A two-helix minibinder against ribosomal silencing factor RsfS

The starting design is a 70-residue minibinder that lays two helices across ribosomal silencing factor RsfS from an unclassified Chloroflexota bacterium. All structures and effects on binding described here are computed predictions, not measurements.

Target sequence: MESTDLARKVAEIAADKKASDIVLLDIGRLTTIADYFVICNGNSERQLKAITDDVLEKLKKDDGIAPLHIEGTEGSGWILLDYGSVIVHVFTPTERQYYKLESIWSEAPVVLRIL

Starting design: GKEEAKKEIKELAEKLVEDLLKMVMVAVENALESEDKEKGAERVEFAARVAGRIFELQLPRIVRKVLAKQ

Structure prediction before any mutation:
Amino acid sequence: MESTDLARKVAEIAADKKASDIVLLDIGRLTTIADYFVICNGNSERQLKAITDDVLEKLKKDDGIAPLHIEGTEGSGWILLDYGSVIVHVFTPTERQYYKLESIWSEAPVVLRIL
Amino acid sequence: GKEEAKKEIKELAEKLVEDLLKMVMVAVENALESEDKEKGAERVEFAARVAGRIFELQLPRIVRKVLAKQ
């Protein structure tokens, strides 16, 4: 599965789970961290968990893909799913503003934005 | 050659570290300005943990990509 297809699928799953302010950033030319970031908001611990669980479940069921690493919990306000070439960030709005990942890579092309 | 590959890996690894440090330093700078020092420290710890994990996973990927060019 190509990293572009993976990133777009994650964004669609997040949107279906009512994540807000979903941004897909093409960071691969700016950094060696990953090819894409998918960044989105959940408004509660329950929603952070729901978005995260659905991404994990659907990628495993549909594509046979598991993350290399998971960091954080719904209680931390930032859950990271590392799929290697694609890194998924599920934030509360407070934590998203605090860490400012988008500012660090502000020159990255925005492939997709779903409000 | 081997020397060219070593140099390229080093440059990419240094860039990786630099980028991860930028991420961590945002948390550090915010913690220095925060009135809640305990929460600020927790956020720095979390950012550092994220950076460490990304480094651990991405460095082998960098090496594999450079060696595939050989």

Along helix 1, binder L12, L16, D19 and L20 meet the target loop T31 to I33, while binder K22, M23, V26, A27 and N30 cover a patch formed by target Y98, Y99, L101 and I104. On helix 2, binder R43 pairs with target E95, and binder F46, V50 and I54 lie across the target's strands near W78, L80 and I87. Farther along, binder Q58 hydrogen-bonds to the target backbone and binder R61 forms a salt bridge with target D35. Each variant is made from the incumbent, the best design so far, and compared with it. Mutations always refer to the binder.

1. Here K22->F is predicted to lower binding sharply. The helix 1 lysine rests against target I104, but with phenylalanine the binder has no reliable placement on the target. The site may suit a flexible chain with a polar tip better than a rigid ring. The starting design remains the incumbent.

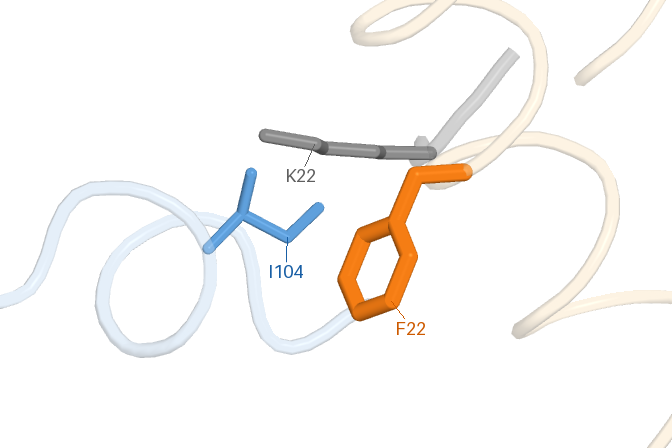
K22->F beside target I104, with the old side chain in gray, the new one in orange and target residues in blue. The close-ups each come from a single predicted structure, whose polar contacts are dashed; the description keeps to bonds found in a majority of the models.

2. The computed binding call for G1->S is essentially no change. Neither residue at the binder's N terminus makes lasting contact with the target. Binder V50 loses touch with target W78 at no evident cost, and the mutation is not kept.

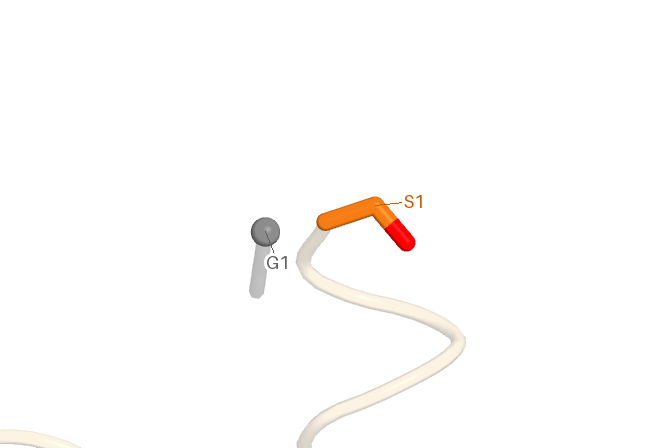
G1->S, with no target residue near enough to be drawn.

3. The N30->M variant is expected to bind far less tightly than the incumbent. The helix 1 asparagine lies against target Y98 and hydrogen-bonds to its backbone. A methionine side chain cannot donate such a bond, which may contribute, although the variant's complex is too uncertain to show what happens. It is discarded.

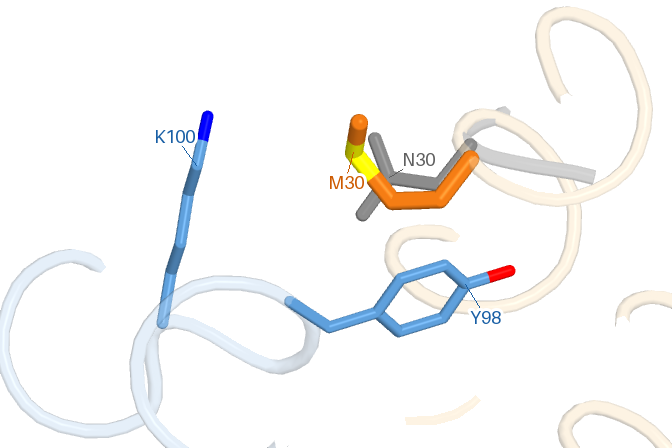
N30->M with target Y98 and K100.

4. The A31->G + R61->E variant is modelled as a weaker binder than the incumbent. Glycine on helix 1 preserves alanine's backbone hydrogen bond to target Y98. On helix 2, glutamate gives up arginine's salt bridge to target D35 and its contact with S85, finding no steady partner. Binder R53 gains a salt bridge to target E71, but binder I54 and Q58 lose their links to target I87 and G84, respectively. Reversing a charge near an aspartate is a plausible cause, though the pair does not isolate it. Neither mutation is kept.

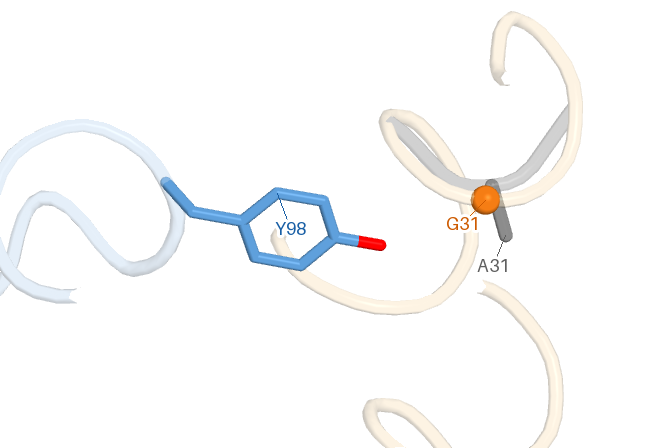
A31->G beside target Y98.

5. Were the binder to take on A27->I + R53->T, the predicted result would be a large loss of binding. In the incumbent, the helix 1 alanine sits against target Y99 and the helix 2 arginine against target H69. The variant yields no trustworthy complex. Both replacements are beta-branched, a shape that helices tend to disfavor, but the blame cannot be apportioned. The incumbent stands.

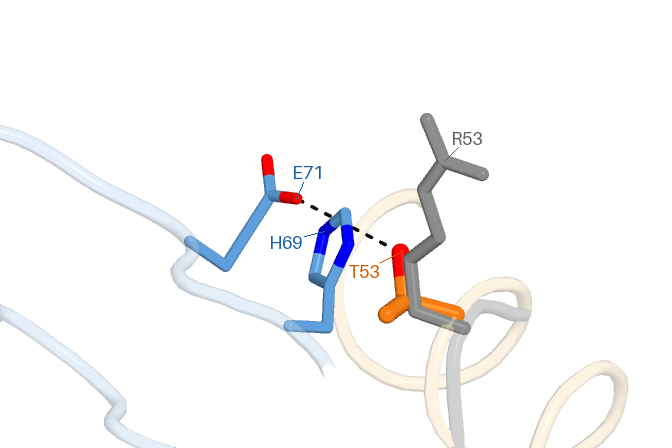
R53->T with target H69 and E71.

6. Here V50->L greatly lowers predicted binding. The valine, in the middle of helix 2, nestles among target E71, W78 and L80, whereas the leucine variant has no well-defined position on the target. Since both residues are hydrophobic, the likely difficulty is leucine's longer reach in a close-fitting site. Valine stays.

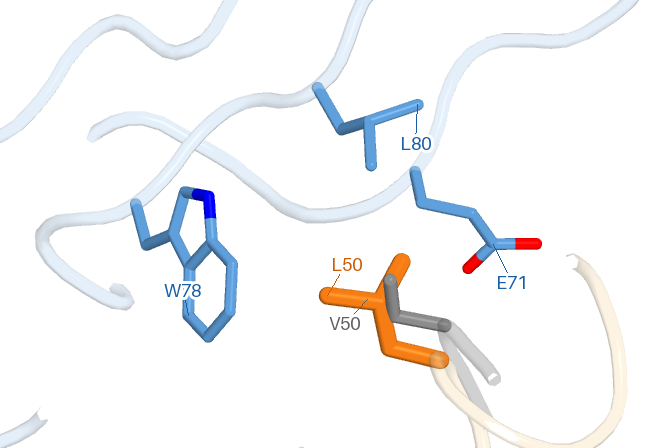
V50->L among target E71, W78 and L80.

7. The computed call for L57->T + Q58->R is a gain in binding. Late in helix 2, threonine exchanges leucine's packing against target L68 for glancing contact with H69 and D82. Arginine retains glutamine's hydrogen bonds to the backbone of target I33 and G84 and adds a salt bridge to D82. Binder R53 also pairs with target E71, while binder I54 leaves target I87. Better charge pairing with the acidic strands may explain the gain, but neither mutation can be credited alone. Both pass into the new incumbent.

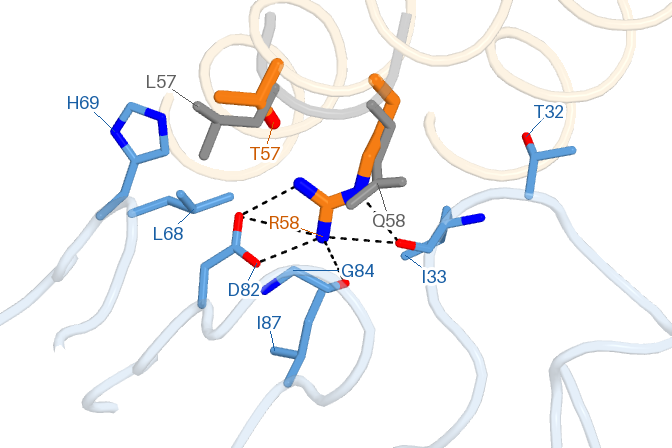
L57->T + Q58->R with target residues including I33, L68, H69, D82 and G84.

8. The A31->S variant is expected to bind about as well as the incumbent. This helix 1 position hydrogen-bonds to target Y98 through its backbone, which serine offers just as alanine does. Some packing of helix 2 against target W78 and E71 lapses without a clear penalty. Alanine is retained.

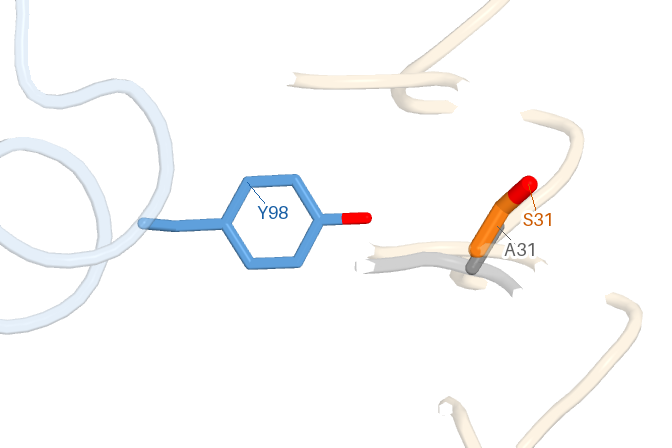
A31->S next to target Y98.

9. The K22->Q variant is little different from the incumbent in predicted binding. Glutamine leans on target I104 as lysine does, suggesting that this helix 1 contact depends on the side chain's carbon stem and needs no positive charge. The mutation is not carried forward.

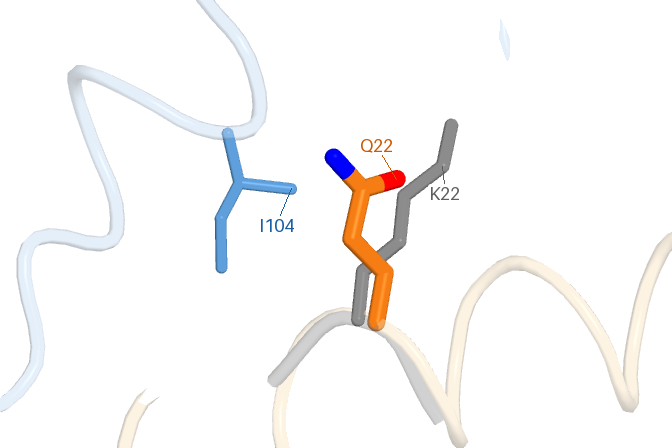
K22->Q beside target I104.

10. Were the binder to adopt L16->R + V50->A, the modelled result would be a severe loss of binding. On helix 1, leucine only grazes target T32 and I33, while arginine packs and hydrogen-bonds with T32. On helix 2, valine's packing against target E71 and W78 dwindles to alanine's faint contact with E71 and L80. Binder K15 also loses a hydrogen bond to target L30, and binder I54 parts from target I33. An underfilled site at binder position 50 is a reasonable explanation, though the arginine may share responsibility. Both mutations are dropped.

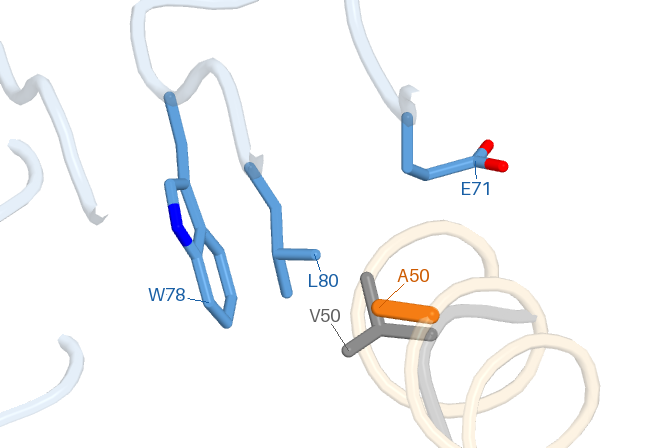
V50->A with target E71, W78 and L80.

11. Here A27->R lowers computed binding. Where the helix 1 alanine fits against target Y99, arginine extends to W78 and Y98 as well and forms a salt bridge with E95. However, the position's backbone hydrogen bond to target Y98 disappears, as do the one between binder R43 and target Y99 and some packing against target L101 and I104. The long side chain seems to win its contacts by unsettling its neighbors, and it is not adopted.

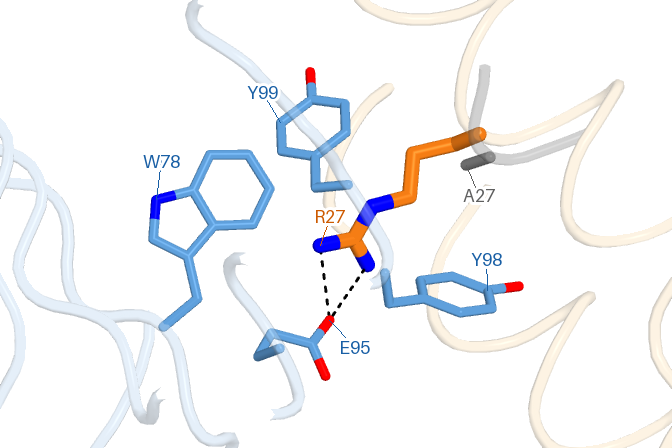
A27->R among target W78, E95, Y98 and Y99.

12. The predicted binding call for L20->W + R53->T is a large loss. Leucine on helix 1 packs against target I33, but tryptophan finds no stable contact. On helix 2, threonine still touches target H69 and E71, with a hydrogen bond to E71 replacing arginine's salt bridge. Lost hydrophobic packing, lost charge pairing or both could be responsible. The incumbent is unchanged.

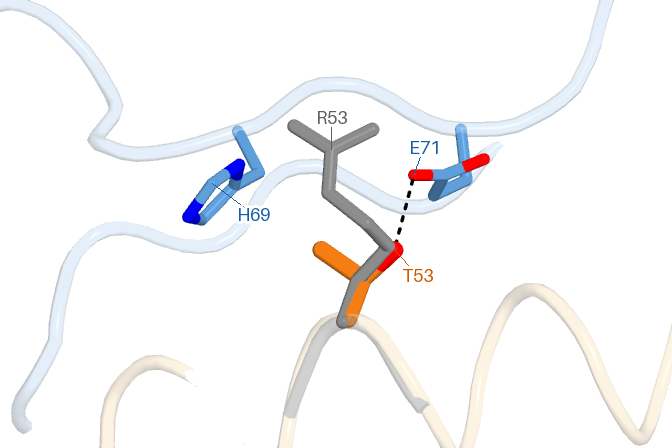
R53->T beside target H69 and E71.

13. The N30->I variant is expected to bind less tightly than the incumbent. Isoleucine keeps the helix 1 contact with target Y98 but cannot reproduce asparagine's hydrogen bond to its backbone. Together with the methionine result, this suggests that the position needs a polar group as well as a packing surface. Asparagine stays.

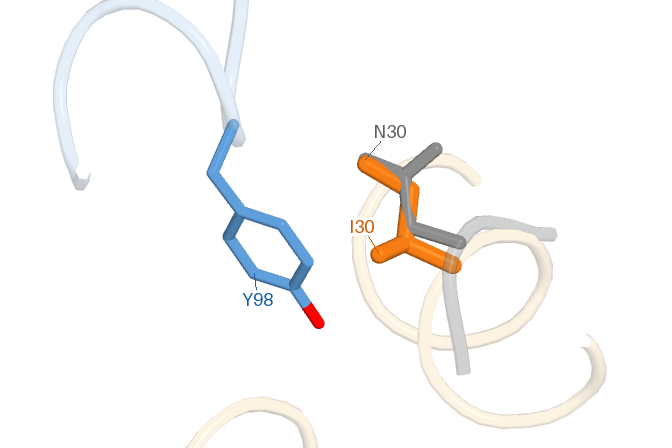
N30->I against target Y98.

14. The F46->L variant is modelled as a stronger binder than the incumbent. Leucine on helix 2 meets the same target residues as phenylalanine, namely E71, G72 and W78, so the local contacts do not explain the gain. Elsewhere, binder V26 reaches target K100 and binder I54 regains target I87, perhaps because the smaller side chain lets the helices settle more closely. This variant becomes the incumbent.

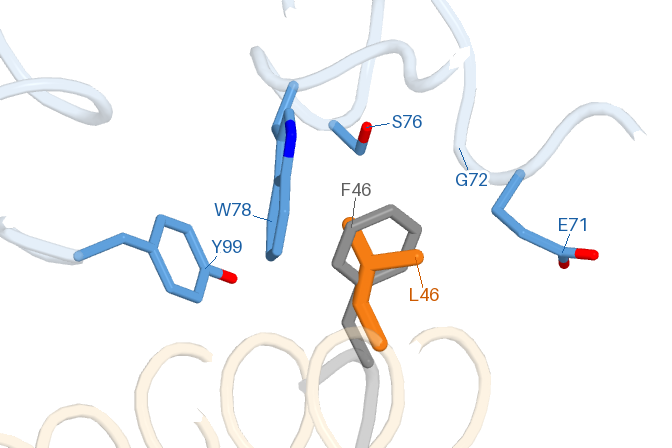
F46->L with target E71, G72, S76, W78 and Y99.

15. Were the binder to take on R61->W, predicted binding would be about the same. In this incumbent the helix 2 arginine no longer pairs with target D35 and merely brushes L68 and G84, and tryptophan makes no steady contact at all. Binder R58 loses its links to target D82 and G84, while binder L16 and D19 gain packing along the target loop around I33. These shifts may offset each other. The mutation is not kept.

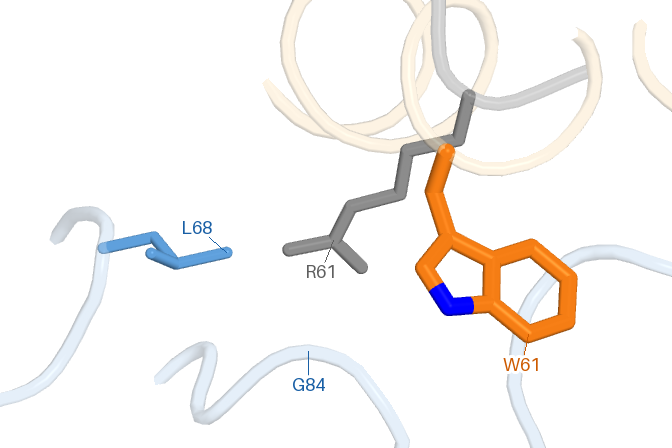
R61->W near target L68 and G84.

16. Here I62->R keeps computed binding steady. Both side chains, late in helix 2, only skim target T32, which probably leaves room for either a hydrophobic or a charged residue. Isoleucine is retained.

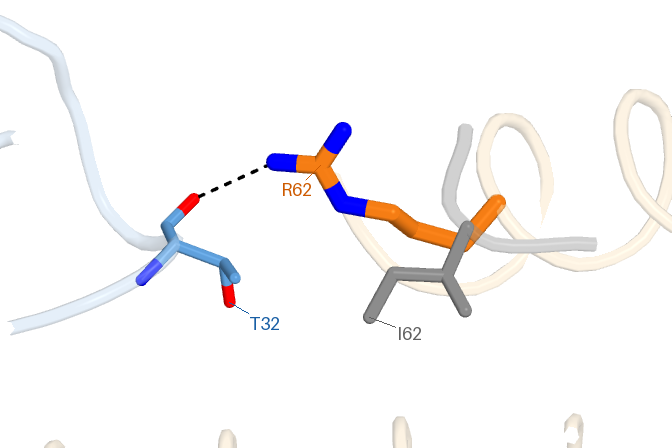
I62->R near target T32.

17. The modelled binding call for K22->R is no appreciable change. Arginine preserves lysine's contact with target I104, consistent with this helix 1 site accepting flexible polar chains. Binder I54 slips from target I87 without evident cost, and the incumbent stands.

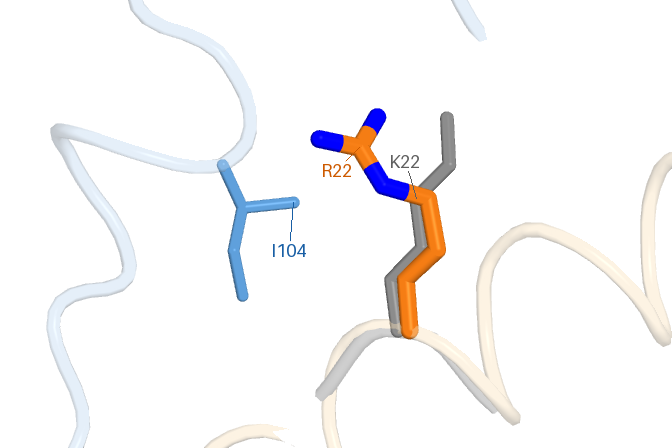
K22->R beside target I104.

18. The N30->H + I54->L variant is expected to bind about as tightly as the incumbent. On helix 1, histidine keeps asparagine's packing against target Y98 and the hydrogen bond to its backbone, and also touches target K100. On helix 2, leucine holds isoleucine's contact with target I87 but loses I33. The result fits a need for a hydrogen-bond donor at binder position 30, although opposing effects could be hidden in the pair. Neither mutation is adopted.

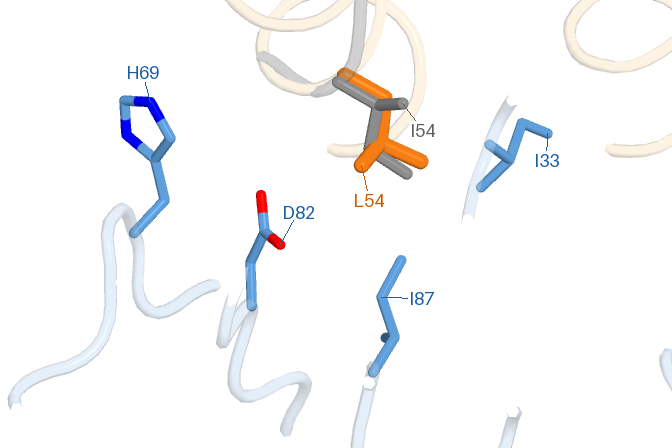
I54->L with target I33, H69, D82 and I87.

The best design overall is variant 14, which carries F46->L + L57->T + Q58->R and is predicted to bind far better than the starting design.

Final design: GKEEAKKEIKELAEKLVEDLLKMVMVAVENALESEDKEKGAERVELAARVAGRIFETRLPRIVRKVLAKQ

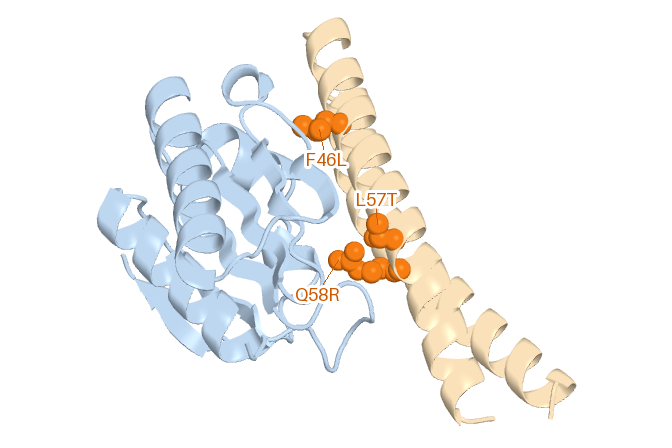
The final complex, with the target in pale blue, the binder in pale orange and the side chains that differ from the start as orange spheres.

Against this target, the predictions favor closely sized hydrophobic side chains bordered by polar partners. On binder helix 2, leucine is preferred to phenylalanine at 46, and valine suits position 50 over target W78 and L80. Binder arginines at 43, 53 and 58 face target E95, E71 and D82, respectively, though no variant isolates the worth of those salt bridges. On helix 1, the favored arrangement has binder L20 against target I33, binder M23 and V26 against the patch around target I104, a small residue at 27, and a donor such as asparagine at 30 for the backbone of target Y98.

Binder position 22 accepts flexible polar residues, and the exchanges at positions 1 and 62 make little predicted difference. The predictions argue against phenylalanine at 22, bulk at 27, a nonpolar side chain at 30 and leucine at 50. On the less direct evidence of paired mutations, they also counsel caution with alanine at 50, tryptophan at 20, threonine at 53 and glutamate at 61.